Designing a minibinder against bacterial chorismate dehydratase

The target is a bacterial chorismate dehydratase, with this sequence: MAEWIERPVIAASTYLNSAPLCYSFLHGSLREAVLFLPHAAPSTCAELLRDGQVDAALIPAIEYQRIAGVVIVPDVAVVSRHEVQSVFLASREPIERVRRVALDISSRTGAALTRIFFEHFMGRRVQYVPWPPDVDAMLSVADAALLIGDPALLVRYSRRDLRIYDYARLWREYTGKPLVFAFWAVREDRQKLGQRVDFQWAKVEGLRSRERIIARYAETLRLPPEFLRQYLEESVTYDLDEEGISSLMLFYDLAHRVGVVSDVRPLRFLSKPT

The starting design is a 75-residue minibinder: MEEDVEYVREAIDDMIRLGFSVEVIFNQIVEYAKGLQPTPEEQEELFERALEHARERLSEEDREELERLVEEYYR

The predicted pose of the binder on its target:
């Protein structure tokens, strides 16, 4: 046996939508159980997982089809049933008149959804331009802007002059299903380390700690605690159930149909230790 | 604050032992400061104390790289 015990290395975005899943690793009872690598950008977490730098990561849902050799942690995800408020298209024009979309450069699942909405559901081709998340700059070069995460929340709170097309609402309108944005993925060759991480307890502790999370993010984002509380209570849930799995399978099928991914592999899940 | 400083110090030590590049370590220090502390003043305190620890633990060669990254960050 080695003289030291290697801690699992895990990464996740610390946007508010992910905060309940991260709280235990940053502030709670699991602080010492893992080496936790926080990031703002969800795309960075996917890259770390792909490159073998971490054993597990909270990845954008689309990245599962882009990273070979990973399995999904069951029962835990970032999910929205109705409106997510933090993933949307912002526009001055009705969506029917949009011909160019600026895409938040850090967004992977949102970018995939944008293509599905326009190309599959609306049957239209539009131009896409990667851009940093600055809504006014994005709207100076495009008709609409995809925003995700905490930058999206800031815009959602402050900009009443923009049309907002919420991606969870659109997804439900077209499919009748909740939208799965992200989940924990573990490298197949690191499953024993991944099995040592209590992702379910992290979720339980994080959800019990909502008020502490709200207080921290109210300071960081300079947004009212009441807005953040409503967001965490009404806009996101963290259970990956059979309806969410069905939605995820449909999402991957549609992403394949519009050419966002070239192959669709089946969902494979991390085994529980005996 | 003091618990968060110790948390980041242990993370830096682990990242060094695991062979993470100086650039990754620096970027993680930035992210820890933002993720663990709510106000700009507290974030800067944690950032600077984490940098002090990294300076103590890195080789001279890696320390030089760290200082380049710090200069770029404040530019």
């Amino acid at each position: 046996m080695a003289e030291w015990i290697e801690r699992p290395v895990i990464a996740a975005s610390t946007y508010l939508n992910s905060a309940p899943l991260c709280y235990s690793f940053l502030h709670g009872s699991l602080r010492e159980a893992v080496l936790f690598l926080p990031h703002a950008a969800p795309s960075t977490c996917a890259e770390l997982l792909r490159d073998g730098q971490v054993d597990a990561a909270l990845i954008p849902a689309i990245e599962y089809q882009r990273i070979a050799g990973v399995v999904i942690v069951p029962d835990v995800a970032v999910v929205s049933r109705h409106e997510v408020q933090s993933v949307f298209l912002a526009s001055r024009e009705p969506i029917e008149r949009v011909r160019r979309v600026a895409l938040d450069i850090s967004s992977r699942t949102g970018a995939a959804l944008t293509r599905i909405f326009f190309e599959h559901f609306m049957g239209r081709r539009v131009q896409y331009v990667p851009w940093p998340p600055d809504v006014d700059a994005m709207l100076s070069v495009a008709d609409a802007a995809l925003l995700i995460g905490d930058p999206a929340l800031l815009v959602r709170y402050s900009r009443r002059d923009l049309r907002i097309y919420d991606y969870a609402r659109l997804w439900r309108e077209y499919t009748g299903k909740p939208l799965v944005f992200a989940f924990w993925a573990v490298r197949e060759d690191r499953q024993k380390l991944g099995q040592r991480v209590d992702f379910q307890w992290a979720k339980v502790e994080g959800l019990r700690s909502r008020e502490r999370i709200i207080a921290r993010y109210a300071e960081t984002l300079r947004l009212p605690p009441e807005f953040l509380r409503q967001y965490l209570e009404e806009s996101v849930t963290y259970d990956l159930d059979e309806e969410g799995i069905s939605s995820l399978m449909l999402f991957y099928d549609l992403a394949h149909r519009v050419g966002v991914v070239s192959d669709v592999r089946p969902l494979r899940f991390l085994s529980k230790p005996t | 604050m003091e618990e968060d400083v110790e948390y980041v110090r242990e993370a830096i030590d682990d990242m060094i032992r695991l062979g993470f590049s100086v650039e990754v370590i620096f970027n993680q220090i930035v992210e820890y400061a933002k993720g663990l502390q709510p106000t700009p003043e507290e974030q800067e305190e944690l950032f600077e104390r984490a940098l002090e620890h990294a300076r103590e633990r890195l080789s001279e060669e890696d320390r030089e790289e760290l200082e380049r990254l710090v200069e770029e960050y404040y530019r």

The binder lays its first two helices across a target strand that includes L35 through H39. From helix 1, D4 and D14 form salt bridges with target R31 and R7, and Y7 hydrogen-bonds to the backbone of target F25. Binder M15, F20 and Q28 gather around target L37. From helix 2, Y32 hydrogen-bonds to the backbone of target F36, while L36 rests against target L26.

All structures and outcomes here come from computer prediction, and none from measurement. Each mutant is built on the working design, the best so far, and compared with it.

1. The first mutant combines Y7K and F20T. Y7 bonds to the target's F25 backbone and leans on target R31, while F20, in the loop after helix 1, touches target L37. After these mutations, the binder likely binds far more loosely, so the starting design stays. The pose changes: K7 now lies by target L37 and Q53, bonding to the Q53 backbone, and T20 finds no lasting partner. Removing two aromatic rings may leave too little to hold the original orientation.

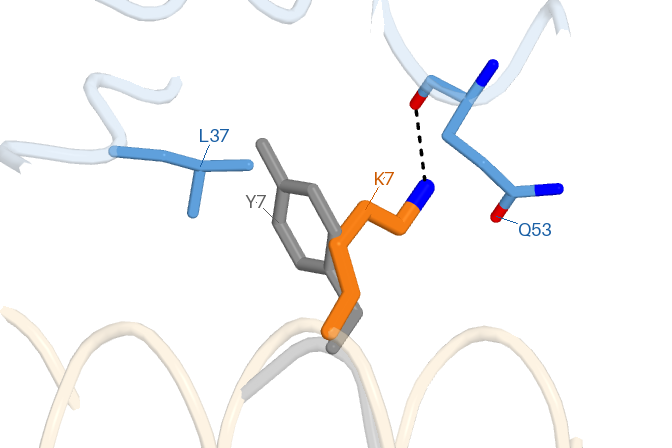
Y7K near target L37 and Q53, with the old binder overlaid on the new pose, the old side chain gray, the new one orange and target residues blue. In every panel, a dashed line is a polar contact in that particular model; the text counts only contacts that most of the models share.

2. This mutant carries F20Y and L36F. F20 touches target L37, and L36 meets target L26 while its backbone bonds to target R216. The pair likely disfavors complex formation strongly and is dropped. Y20 keeps L37 and adds a hydrogen bond to the target's Q53 backbone. F36 reaches target L26 and H27, but the R216 bond disappears, as does binder Y7's bond to F25. The larger ring at 36 may disturb both neighboring anchors.

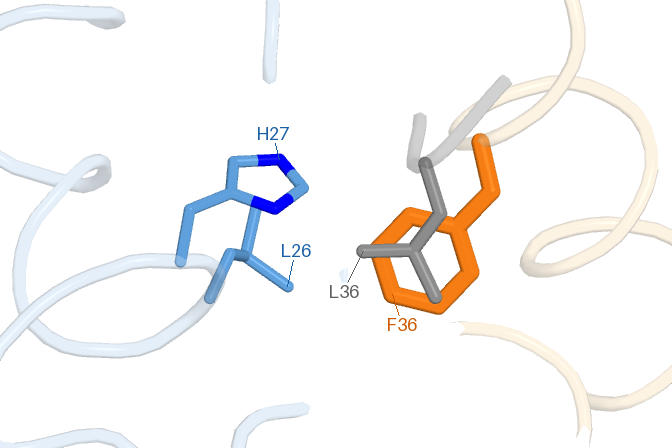
L36F beside target L26 and H27.

3. Next come E3W and R17L, both in helix 1. E3 only grazes target R31, and R17 lies against target W4. The binder bearing them is predicted to stick far worse than the working design, which stays. The mutant has no reliably predicted placement, so contacts cannot explain the result or tell us which mutation matters.

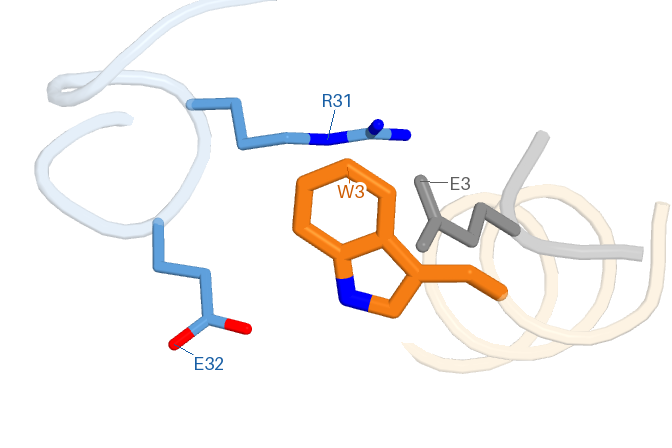
E3W with target R31 and E32.

4. E10R in helix 1 is paired with V24F in helix 2. E10 makes only faint contact with target R7, and V24 has no consistent partner. This mutant is predicted to be a better binder and becomes the working design. R10 forms a salt bridge with target E32, and F24 settles against target L37 and L48. Two little-used positions now offer a complementary charge and a larger hydrophobic surface. Either or both could account for the gain.

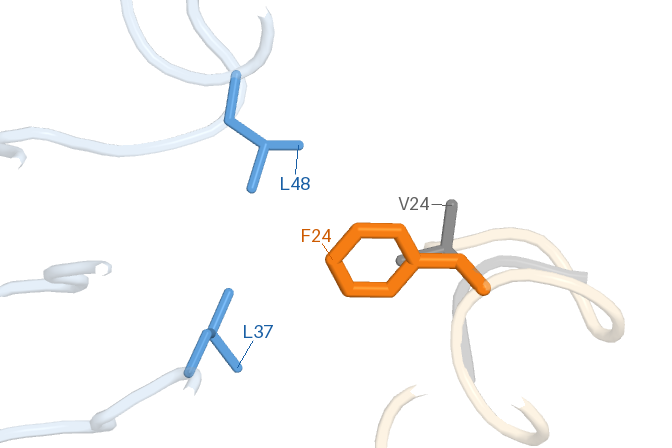
V24F beside target L37 and L48.

5. F20E and P38Y alter two binder loops. In the working design, F20 touches target Q53, and binder P38 brushes target E219 and T220. The predicted affinity declines, and neither mutation is kept. E20 scarcely reaches Q53, and Y38 only skims T220. Binder Q37 gains contact with target Y217, but M15 loses target L37 and F24 loses target L48. A charge at 20 may unsettle the hydrophobic cluster, although replacing proline could also reshape the other loop.

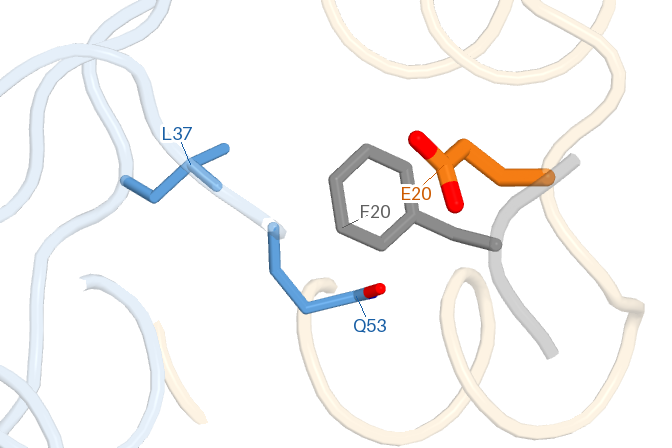
F20E near target L37 and Q53.

6. This mutant has D4N and Y7S. D4 forms a salt bridge with target R31, while Y7 bonds to the F25 backbone and touches target L26 and R31. Against the working design, the pair is predicted to leave a much poorer binder, and it is discarded. The pose shifts, N4 has no stable contact, and S7 hydrogen-bonds to target E32 instead. Losing the charge and the ring together probably loosens the start of helix 1.

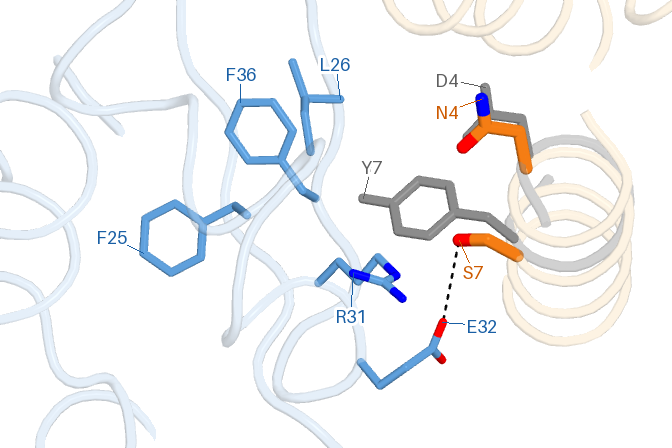
Y7S and D4N with target F25, L26, R31, E32 and F36.

7. Y32W and L36Q both fall in helix 2. Y32 bonds to the target's F36 backbone and covers target P38, while L36 holds target L26 and R216. After these mutations, the binder likely binds much more loosely, so the working design stands. W32 preserves the tyrosine's contacts. Q36 keeps the R216 backbone bond but trades L26 for target H27. Binder Y7 also loses L26 and moves its hydrogen bond from target F25 to F36. Leucine at 36 may help seat Y7, though the bulkier tryptophan could contribute to the loss.

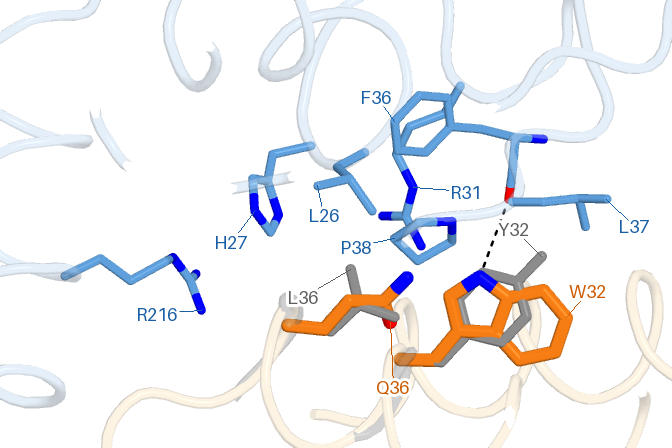
Y32W and L36Q with target L26, H27, R31, F36, L37, P38 and R216.

8. Here the mutations are Y7E and D14E. Y7 contacts target F25, L26 and R31, while D14 pairs with target R7 and touches target L35. Together they likely disfavor complex formation by a wide margin and are set aside. E14 retains both contacts. E7 also pairs with target R7, abandoning the tyrosine's site, and binder R10 loses its bridge to target E32. New salt bridges, including one from binder E3 to target R31, apparently cannot replace what is lost.

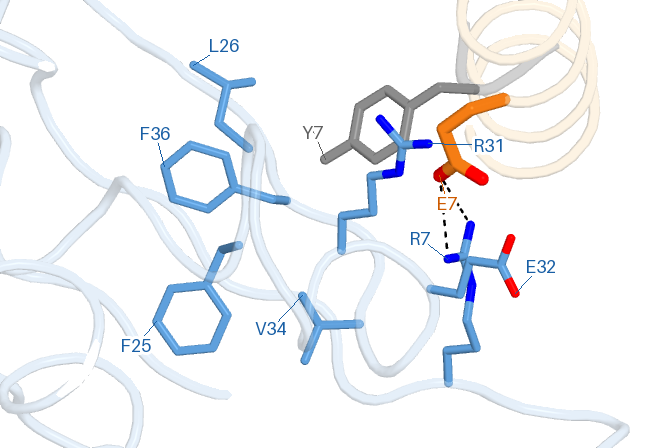
Y7E with target R7, F25, L26, R31, E32, V34 and F36.

9. D4A is combined with A11R in helix 1. D4 pairs with target R31, and A11 lightly touches target L35. The binder bearing them is expected to stick worse than the working design, which is retained. A4 gives up the salt bridge. R11 reaches target L35 and pairs with E32, but sits close to target R7, while binder R10 approaches target R31. Repulsion among these arginines, the missing bridge, or both may outweigh the new contacts.

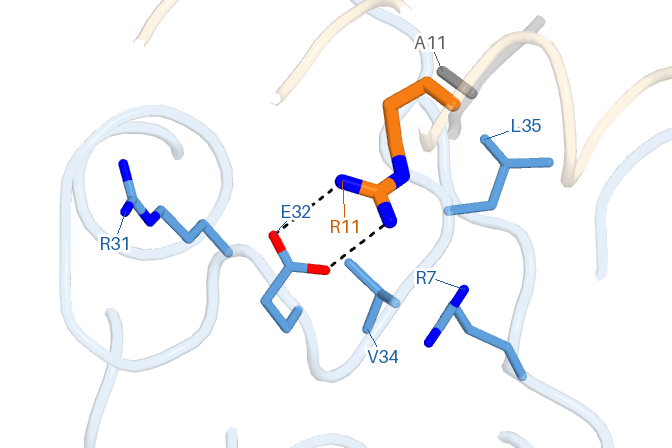
A11R with target R7, R31, E32, V34 and L35.

10. This mutant pairs D4W with Q28R. D4 again starts with its bridge to target R31, and Q28, in helix 2, lies against target L37. The mutant is predicted to be a worse binder and is not kept. Binder W4 touches target H27 and R31. R28 spans target L37, P38 and H39, hydrogen-bonding to H39 and the P38 backbone. These added contacts do not explain the decline. Losing D4 is a plausible cause, even though binder E3 takes up a bridge to R31.

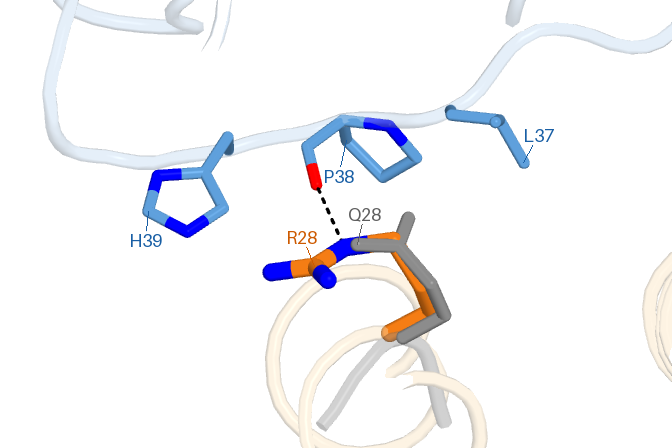
Q28R beside target L37, P38 and H39.

11. E31D and Y32H change neighbors in helix 2. E31 touches target P38 and H39, while Y32 covers P38 and bonds to the target's F36 backbone. The predicted affinity holds roughly steady, and the working design remains. The shorter D31 reaches only P38, whereas H32 reproduces both of the tyrosine's contacts. A smaller ring that can still donate a hydrogen bond seems adequate here.

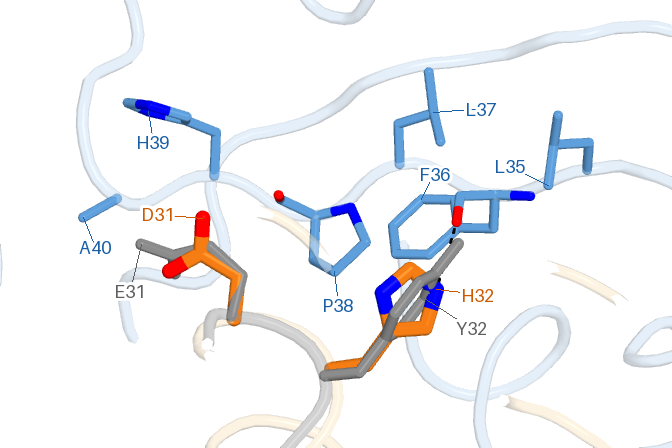
Y32H and E31D along target L35, F36, L37, P38, H39 and A40.

12. Next are Q28H and L36Y. Q28 touches target L37, and L36 contacts target L26 and R216. Against the working design, they are predicted to leave a far poorer binder, and both are dropped. H28 adds contact with target P38 and a bond to its backbone. Y36 keeps the leucine's contacts, reaches target H27 and bonds to the L26 backbone, yet binder Y7 loses both F25 and L26. Phenylalanine, glutamine and tyrosine at 36 all coincide with loss of the F25 bond, suggesting that leucine's shape lets Y7 fit.

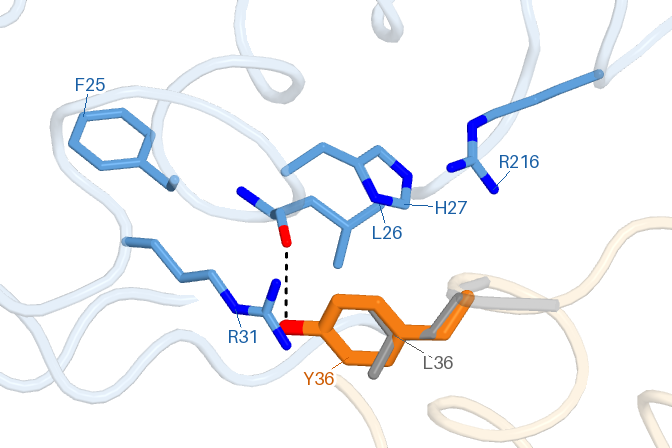
L36Y with target F25, L26, H27, R31 and R216.

13. D14E is now paired with Y32M. D14 contacts target R7 and L35, and Y32 contacts target F36 and P38. After these mutations, the binder likely binds about as before, so the working design is unchanged. E14 keeps the R7 salt bridge but loses L35. M32 still covers P38 without bonding to F36, which suggests that this hydrogen bond is dispensable. The apparent tolerance of D14E also points to Y7E as the main problem in mutant 8.

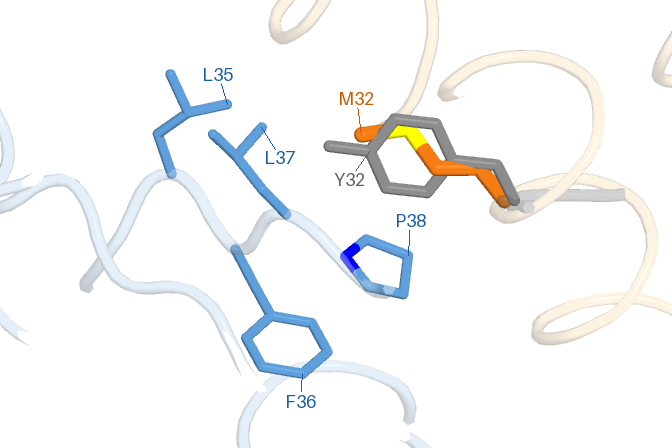
Y32M beside target L35, F36, L37 and P38.

14. This mutant combines R17Q and E31R. R17 lies against target W4, and E31 against target P38 and H39. The pair likely favors complex formation and is carried into the working design. Q17 maintains the W4 contact. Binder R31 keeps both of the glutamate's contacts and adds a hydrogen bond to H39, while binder R10 comes against target R7. Arginine's reach may suit H39, and removing the charge at 17 may ease repulsion near target R7, but the two effects cannot be separated.

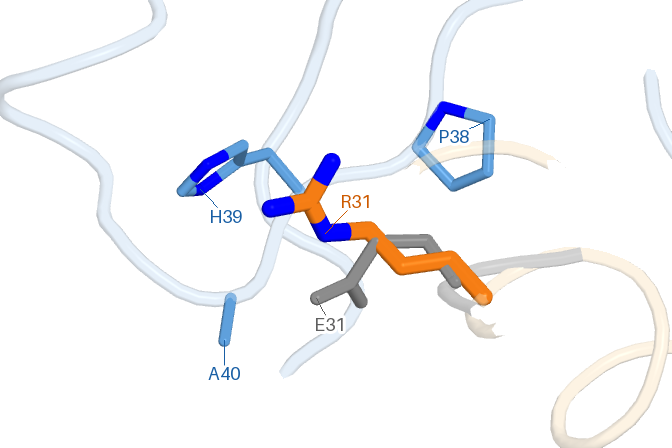
E31R beside target P38, H39 and A40.

The best design overall carries E10R, R17Q, V24F and E31R. It is predicted to bind better than the start, with a confidently modelled interface. Its sequence is: MEEDVEYVRRAIDDMIQLGFSVEFIFNQIVRYAKGLQPTPEEQEELFERALEHARERLSEEDREELERLVEEYYR

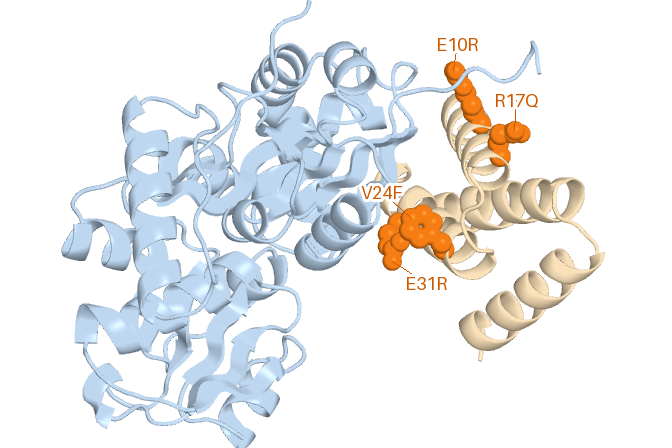
The final complex, with the target pale blue, the binder pale orange and side chains that differ from the start as orange spheres.

For this target, the predictions favor tyrosine at binder position 7 and leucine at 36, which share target L26 and hydrogen-bond to F25 and R216 respectively. They also favor a hydrophobic group of M15, F20 and F24 around target L37, with F24 extending to L48. Along helix 1, the preferred charges are acids at 4 and 14, facing target R31 and R7, and arginine at 10, facing target E32. Near the target's P38 and H39, the favored design has glutamine at 28, arginine at 31 and a side chain at 32 that covers the proline, whether tyrosine, histidine or methionine. Glutamine at 17 preserves contact with target W4.

Since the mutations come in pairs, these single-position preferences remain inferences. The predictions argue against replacing the ring at 7, putting aromatic or polar side chains at 36, removing the acid at 4, placing small polar or charged residues at 20, and crowding another arginine in at 11. Extra contacts appear to be a poor trade when they displace an existing anchor.